Reading a nanobody interface on the sulfur carrier protein ThiS, one replacement at a time

The target is ThiS, the thiamine biosynthesis protein from a Poribacteria bacterium, a small protein that carries sulfur for making the vitamin's thiazole ring.

Target sequence, ThiS: MLDSLNHKVILVKKKNITISINGKKQEISGNIDLLQLIGSLGFDPTKPGVAVAVNCEVVPQKMWSETRINPDSEIEIIHAVQGG

The binder is a nanobody, a single antibody domain that usually grips its target with three loops called CDRs.

Starting nanobody sequence: EVQLVESGGGLVEAGGSLRLSCVASGLTLNNLIMAWFRQVPGQEREFVSHIRWSDGSTYYADSVKGRFTISRDNAKNAMYLQMNELKPDDTAVYYCAAIGTLVVDPRDPDNVNFWGQGTQVTVSS

Residues in both chains are counted straight along the sequences shown, not by an antibody numbering scheme. The structures and binding effects described here are all computed; they are plausible, but nothing has been measured.

The site on ThiS has two faces. One is a strand running from Lys24 to Ser29, with charged and polar residues at one end and Ile28 near the other. The second is the end of a helix, Gln36 to Leu41, and the loop after it, Gly42 to Asp44. In the starting model, the nanobody's CDR3 lies along the strand and reaches the helix, while its CDR1 covers the helix end and the loop. Much of the CDR3 contact is backbone to backbone, so side chains there must fit around a pairing they do not make themselves. Each mutant below is built on the baseline, the best design so far, and replaces it only if it ranks better.

What happens if a greasy CDR3 side chain becomes a larger aromatic one, Leu102→Tyr? The nanobody's Leu102 sits against the target's Ile28, Ile32, Leu37 and Ser40, and its backbone pairs with Ser29. The mutant ranks worse, and the baseline stays as it is. The model gives no dependable placement for Tyr102, so there are no new contacts to read. One possible reason is that the bulkier ring does not fit this version of the interface.

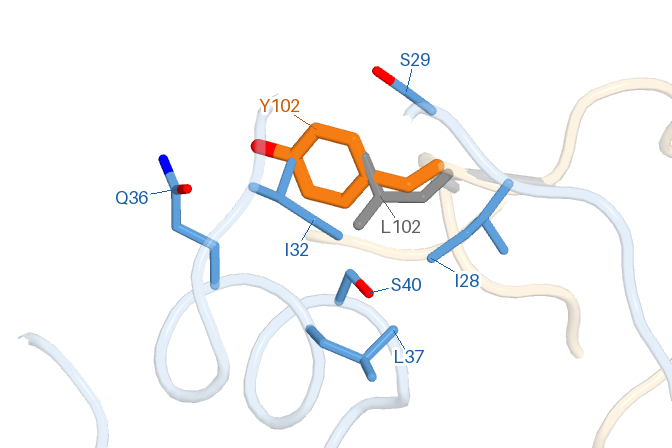
Leu102 (gray) and its replacement Tyr102 (orange) in the nanobody, with the target's Ile28, Ser29, Ile32, Gln36, Leu37 and Ser40 in blue. In every panel, a dashed line is a polar contact in that particular model; some don't hold up in repeat predictions, and the text doesn't count them.

Could a flexible side chain do the work of an aromatic one at the end of CDR3, with Phe114→Met? Phe114 rests against the target's Phe43, ring near ring. This replacement is disfavored by the calculation, and the baseline is unchanged. Met114 has no reliable modelled position. Methionine is still hydrophobic but lacks a ring, so a lost aromatic contact with Phe43 may be part of the cost.

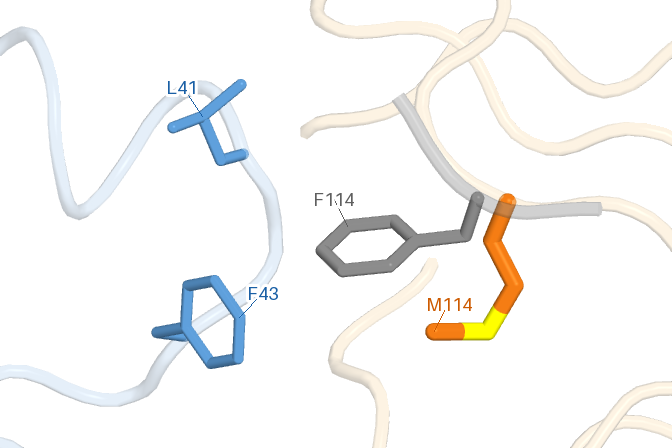
Phe114 (gray) and its replacement Met114 (orange), with the target's Leu41 and Phe43 in blue.

Does a small polar group help where there is no side chain at all, with Gly100→Ser? Gly100, in CDR3, only brushes the target's Ser40 and Leu41. The mutant ranks about level with the baseline, which therefore stays. Ser100 does gain a hydrogen bond to Ser40 and nestles against it. Elsewhere, though, Leu27 loses its contact with Phe43, and the backbone of Thr101 loses its hydrogen bond with Ser40. The gain and the losses may roughly cancel.

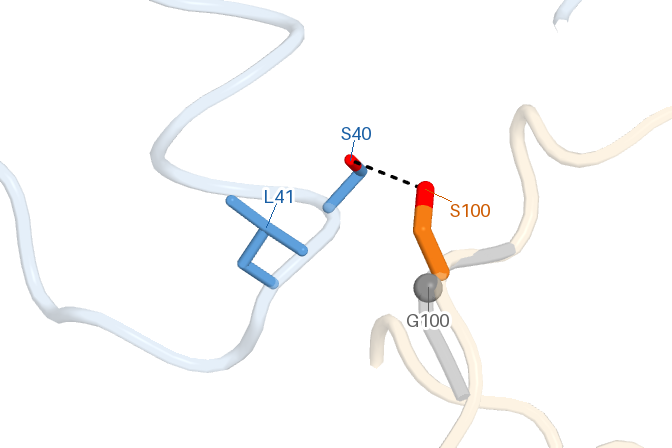
Gly100 (gray) and its replacement Ser100 (orange), with the target's Ser40 and Leu41 in blue.

What if that serine returns in company, as Thr28→Leu/Leu32→Met/Gly100→Ser/Phe114→His? In the baseline, Thr28 pairs with the target's Gly42 through its backbone, Leu32 covers Leu41 and Gly42, Gly100 makes only slight contact, and Phe114 lies against Phe43. The mutant ranks far better and becomes the baseline, with all four replacements carried forward. Leu28 keeps the backbone pairing and adds contact with Asp44. Met32 covers the same residues as before, Ser100 bonds to Ser40, and the side chain of His114 hydrogen-bonds to the backbone of Leu41. Some contacts disappear, including the bond from Asn31's side chain to the backbone of Gly39. Since Gly100→Ser alone changed little, the large predicted gain probably needs the other replacements, but nothing here separates their shares.

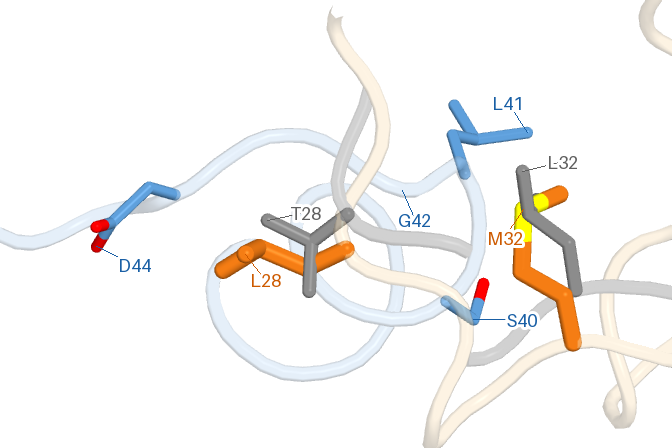
Leu32→Met and Thr28→Leu, old side chains gray and new ones orange, with the target's Ser40, Leu41, Gly42 and Asp44 in blue.

Now that Asn31 has lost its bond, would a longer version of the same side chain serve better, with Asn31→Gln? In the new baseline, this CDR1 residue makes only marginal contact with the target's Gly39 and Ser40. The mutant is expected to be a stronger binder, and Gln31 joins the baseline. It now lies against both Gly39 and Ser40. Glutamine has the same amide as asparagine on a longer chain, and the extra reach is a likely reason.

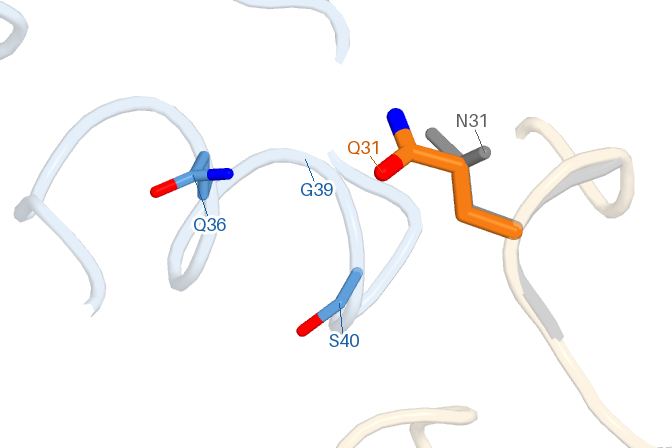
Asn31 (gray) and its replacement Gln31 (orange), with the target's Gln36, Gly39 and Ser40 in blue.

How much change can the center of the interface absorb at once, with Met32→Ile/Ser100→His/Leu102→Gly/Asp110→Asn? Met32 touches the target's Ser40, Leu41 and Gly42; Ser100 bonds to Ser40; Leu102 covers Ile32, Leu37 and Ser40 while its backbone pairs with Ser29; and the backbone of Asp110 bonds to Lys24. This combination ranks far worse, so none of it is kept. No dependable pose emerges for any of the four. Glycine at 102 removes a hydrophobic side chain from a partly hydrophobic patch, which may contribute, but the four effects cannot be told apart.

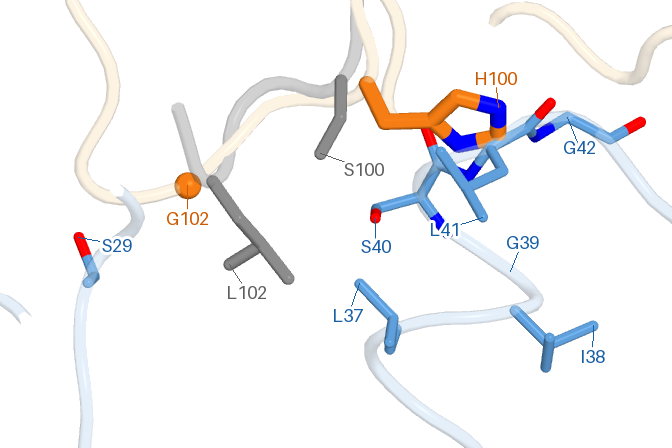
Leu102→Gly and Ser100→His, the variant laid onto the earlier design's pose, with the target's Ser29, Leu37, Ile38, Gly39, Ser40, Leu41 and Gly42 in blue.

Does adding a negative charge beside the lysine-rich end of the strand matter, with Asn111→Asp? Asn111, in CDR3, has only light contact with the target's Gln26 and Glu27. The calculation sees practically no difference, and the baseline keeps asparagine. In the mutant, the backbone of Asp111 hydrogen-bonds to Gln26. That bond does not come from the side chain, which may be why the new charge counts for little.

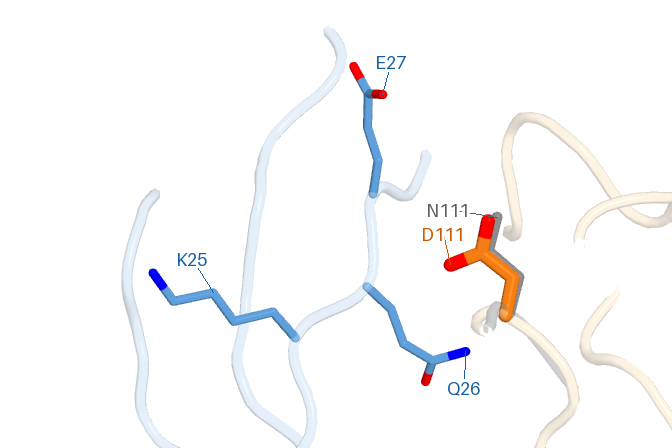
Asn111 (gray) and its replacement Asp111 (orange), with the target's Lys25, Gln26 and Glu27 in blue.

What about positive charge in CDR1 together with changes in CDR3, as Leu28→Arg/Gln31→Arg/Val112→Tyr/Asn113→Thr? Leu28 pairs with Gly42 and touches Asp44, Gln31 lies against Gly39 and Ser40, Val112 bonds through its backbone to Lys24, and Asn113 hydrogen-bonds to Gln26 and rests on Leu41. The mutant is expected to bind much more weakly, and the baseline holds. The model places none of the new residues reliably. Three of the four replacements are larger than what they replace, so crowding is a possible cause, though not one that can be pinned to a single position.

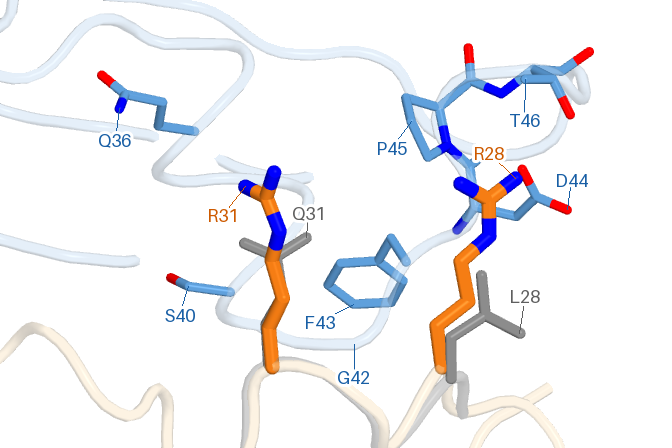
Gln31→Arg and Leu28→Arg, the variant laid onto the earlier design's pose, with the target's Gln36, Ser40, Gly42, Phe43, Asp44, Pro45 and Thr46 in blue.

Can the design go partway back, with Leu28→Asn/Gln31→Asn/Ser100→Gly/His114→Phe? The last three restore starting residues, while asparagine at 28 is new. They give up Leu28's contact with Asp44, Gln31's with Gly39 and Ser40, Ser100's bond to Ser40, and His114's bond to the backbone of Leu41. The set is strongly disfavored by the calculation, and the baseline keeps its residues. Again there is no trustworthy pose. Losing several contacts together is a reasonable explanation, with no single one to blame.

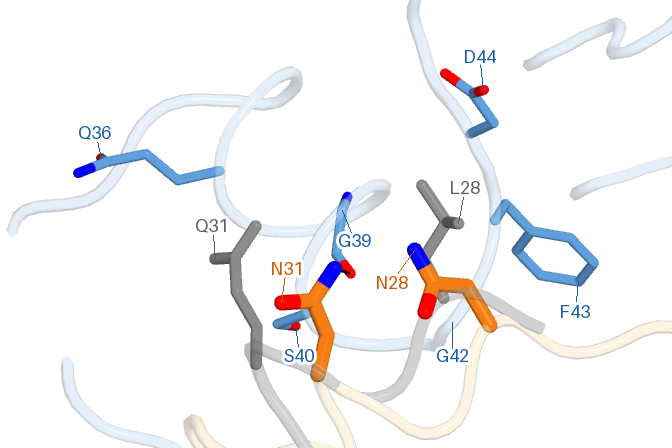
Gln31→Asn and Leu28→Asn, old side chains gray and new ones orange, with the target's Gln36, Gly39, Ser40, Gly42, Phe43 and Asp44 in blue.

Is Leu102→Tyr worth asking about again, now that its surroundings have changed? In the present baseline, Leu102 touches the target's Ile32, Leu37 and Ser40, and its backbone pairs with Ser29. This time the mutant ranks better, and Tyr102 is carried forward. The pairing with Ser29 survives, and the side chain now meets Ile32, Gln36 and Ser40. Tyrosine combines a ring with a hydroxyl, which may suit a patch that is part greasy and part polar. The contacts do not show why the same replacement ranked worse on the starting design, only that its neighbors matter.

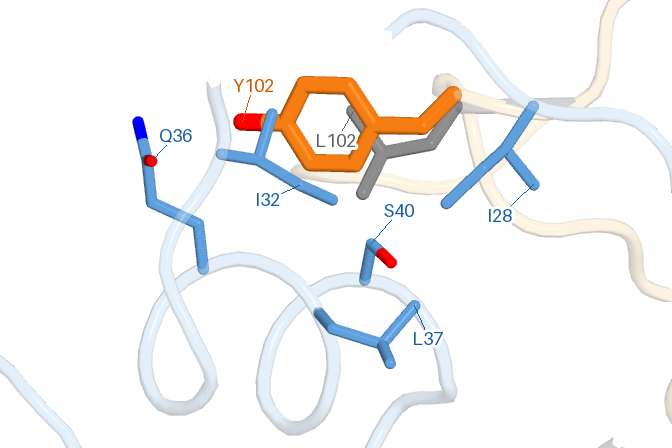
Leu102 (gray) and its replacement Tyr102 (orange), with the target's Ile28, Ile32, Gln36, Leu37 and Ser40 in blue.

Does the serine at 100 now earn its place, or can it be removed with Ser100→Gly? Ser100 hydrogen-bonds to the target's Ser40 and lies against it. The mutant is expected to have reduced affinity, so serine stays. Gly100 keeps only a faint contact with Ser40. The lost hydrogen bond is the likely reason, although in the starting design the same two residues ranked about equal.

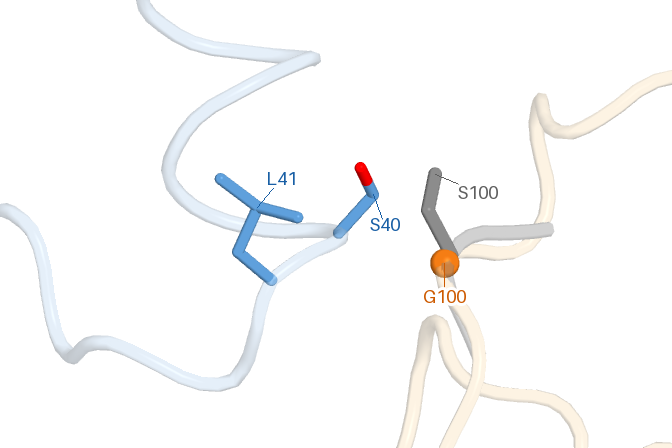
Ser100 (gray) and its replacement Gly100 (orange), with the target's Ser40 and Leu41 in blue.

If Val112 touches the target through its backbone, is its side chain free to change, as in Val112→Arg? The backbone of this CDR3 residue bonds to the target's Lys24. The answer is a far worse ranking, and valine remains in the baseline. Arg112 has no dependable placement. Arginine is much larger than valine and carries the same charge as Lys24, so crowding, repulsion or both may be at work.

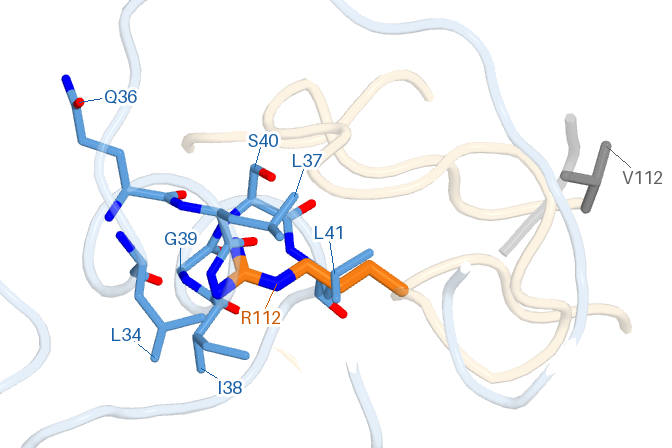
Val112→Arg, the variant laid onto the earlier design's pose, with the target's Leu34, Gln36, Leu37, Ile38, Gly39, Ser40 and Leu41 in blue.

Would more aromatic bulk along CDR3 help, with Ser100→Ala/Val104→Phe/Pro109→Phe/Asn111→Ser? Ser100 bonds to Ser40. Val104 sits against Asn16, Glu27 and Ile28 while its backbone pairs with Glu27. Pro109 only grazes Lys24, and the backbone of Asn111 bonds to Gln26. The calculation predicts a much weaker binder, and all four are dropped. None has a settled pose. Alanine cannot make serine's side-chain hydrogen bond, and two phenylalanines add bulk; either could hurt, but the set does not say which does.

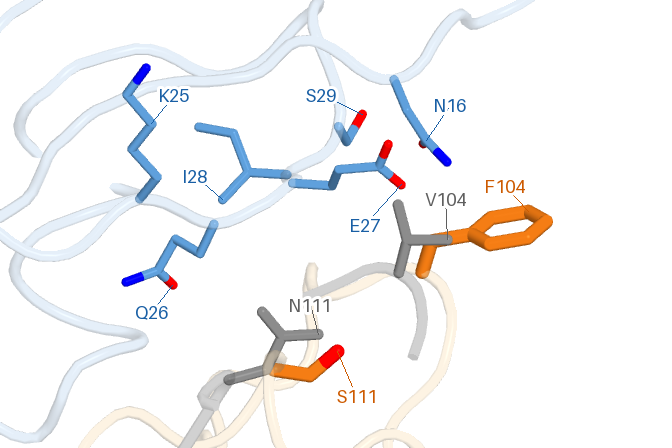
Val104→Phe and Asn111→Ser, old side chains gray and new ones orange, with the target's Asn16, Lys25, Gln26, Glu27, Ile28 and Ser29 in blue.

What does a charge do at the rim of CDR1, with Gly26→Asp? Gly26 is barely within reach of the target's Gly42. The mutant ranks on a par with the baseline, which keeps glycine. Asp26 makes the same slight contact, while Met32 loses its touch on Gly42. A residue so far to the side probably has little influence.

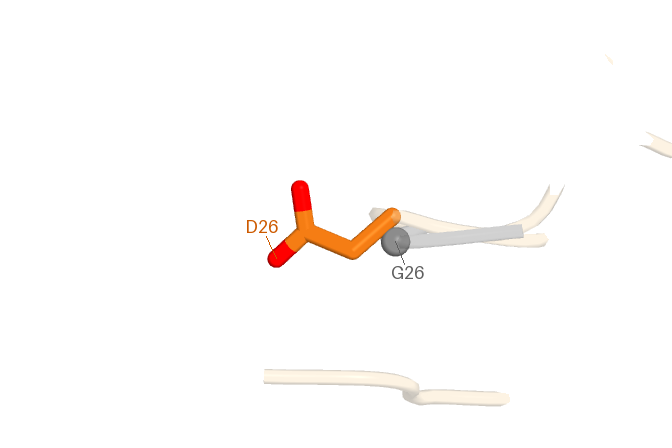
Gly26 (gray) and its replacement Asp26 (orange), with no target residue close enough to be drawn.

Can CDR3 take more polar and charged residues, as Ile99→Asn/Val104→Asn/Asp110→Glu/Asn113→Lys? Ile99 makes slight contact with Ser40, Val104 covers Asn16, Glu27 and Ile28, the backbone of Asp110 bonds to Lys24, and Asn113 bonds to Gln26 and touches Leu41. This mutant ranks far worse, and the baseline stands. No reliable pose is available. Asparagine is a poorer partner than valine for Ile28, which may be one factor among several.

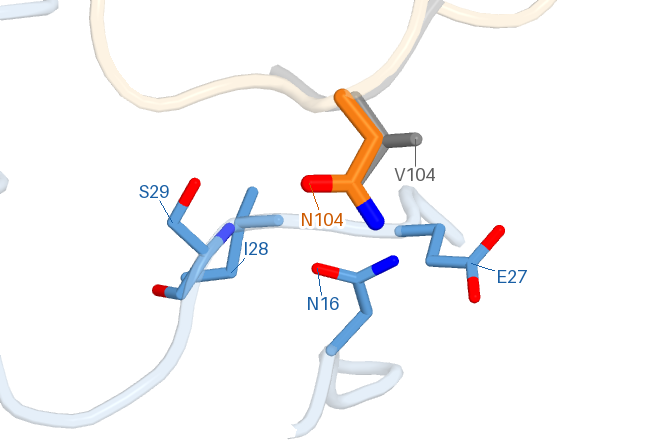
Val104→Asn, the variant laid onto the earlier design's pose, with the target's Asn16, Glu27, Ile28 and Ser29 in blue.

Glu27 is negative, so would a lysine facing it pay off, in Leu27→Tyr/Gln31→Thr/Val104→Lys/Asn113→Met? Leu27 lies on Gly42, Gln31 on Gly39 and Ser40, Val104 on Asn16, Glu27 and Ile28, and Asn113 bonds to Gln26 and touches Leu41. Affinity is expected to fall sharply, and nothing is carried forward. Yet Lys104 does form a salt bridge with Glu27, and the side chain of Thr31 bonds to the backbone of Gly39 and Ser40. Against that, Lys104 loses Ile28, Met113 loses the bond to Gln26, and Tyr27 hardly meets Gly42. The gained charge pair evidently does not make up for the rest of the set.

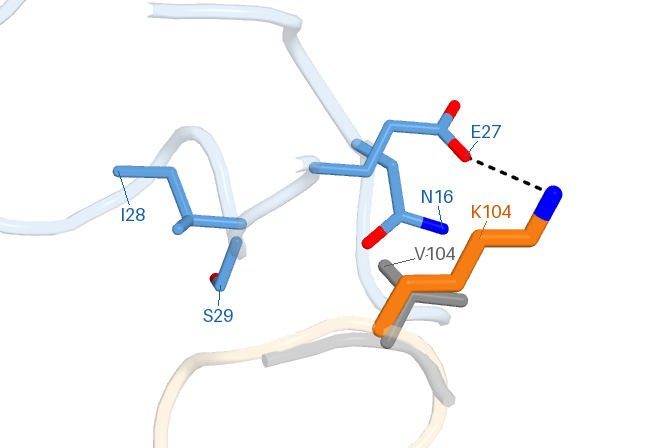
Val104 (gray) and its replacement Lys104 (orange), with the target's Asn16, Glu27, Ile28 and Ser29 in blue.

Does Asn111→Asp read differently with Tyr102 in place? The backbone of Asn111 now bonds to the target's Gln26. The result is again a near tie, and asparagine stays. Asp111 makes the same backbone bond, which fits the idea that this side chain matters little.

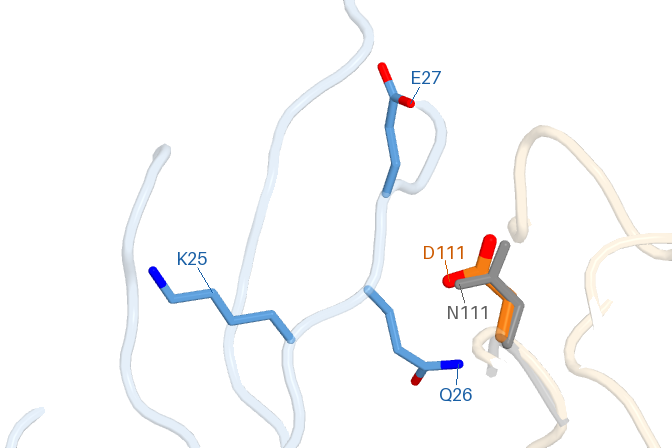
Asn111 (gray) and its replacement Asp111 (orange) in the later baseline, with the target's Lys25, Gln26 and Glu27 in blue.

Finally, how much rests on the ring at 102, when it changes in Leu28→Met/Ile99→Tyr/Thr101→Asp/Tyr102→Asn? Leu28 pairs with Gly42 and touches Asp44, Ile99 and Thr101 only skim Ser40, and Tyr102 meets Ile32, Gln36 and Ser40 besides its backbone pairing with Ser29. The mutant ranks far worse, and the baseline is kept. Met28 preserves both of leucine's contacts, and Tyr99 touches no more than isoleucine did. Asp101 has no steady contact, and Asn102 retains only the pairing with Ser29. The loss of the large side chain at 102 is a likely contributor, though the replacements come as a set.

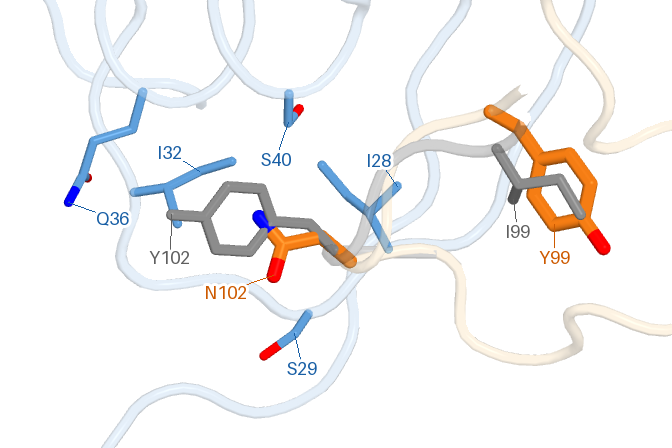
Tyr102→Asn and Ile99→Tyr, old side chains gray and new ones orange, with the target's Ile28, Ser29, Ile32, Gln36 and Ser40 in blue.

The best design overall is therefore the baseline that gained Tyr102. It differs from the start by Thr28→Leu/Asn31→Gln/Leu32→Met/Gly100→Ser/Leu102→Tyr/Phe114→His, ranks far better than the start, and has a confidently modelled interface.

Final nanobody sequence: EVQLVESGGGLVEAGGSLRLSCVASGLLLNQMIMAWFRQVPGQEREFVSHIRWSDGSTYYADSVKGRFTISRDNAKNAMYLQMNELKPDDTAVYYCAAISTYVVDPRDPDNVNHWGQGTQVTVSS

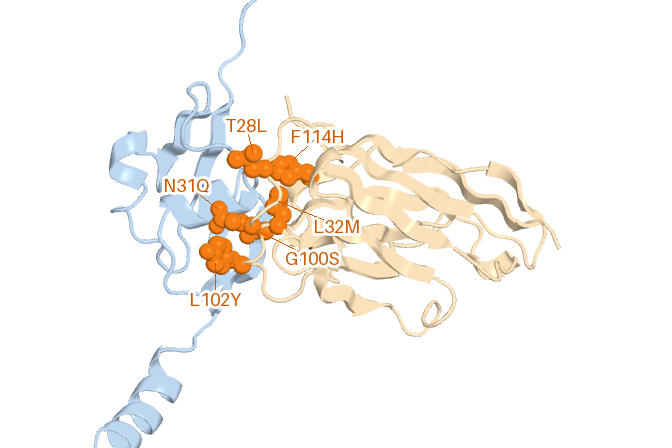
The whole final complex, with the target in pale blue, the nanobody in pale orange, and the side chains that differ from the start as orange spheres.

What does this target want from a binder? At the helix end, the predictions favor a CDR1 with hydrophobic residues at 28 and 32, where leucine and methionine touch Asp44 and the stretch from Ser40 to Gly42, and a long, uncharged polar side chain at 31 to lie on Gly39 and Ser40. In CDR3, they favor a small hydroxyl at 100 to bond with Ser40, and a tyrosine at 102 against Ile32, Gln36 and Ser40, provided the surrounding residues suit it. Histidine at 114 can bond to the backbone of Leu41, but its benefit, like that of Leu28 and Met32, is seen only as part of a group.

Along the strand, the safest course is to protect the backbone pairing. Valine at 104 and asparagine at 113 are worth keeping, since every set that changes them does badly, though no mutant tests either alone. Valine at 112 has firmer support, because arginine there is strongly disfavored by itself. Position 111 accepts asparagine or aspartate equally, and position 26 tolerates a charge without benefit. The things to avoid are bulk or positive charge at 112, loss of the serine at 100 once the rest is in place, and the assumption that one new salt bridge will pay for lost contacts elsewhere. A replacement is also worth asking about twice: tyrosine at 102 is disfavored in one setting and favored in another.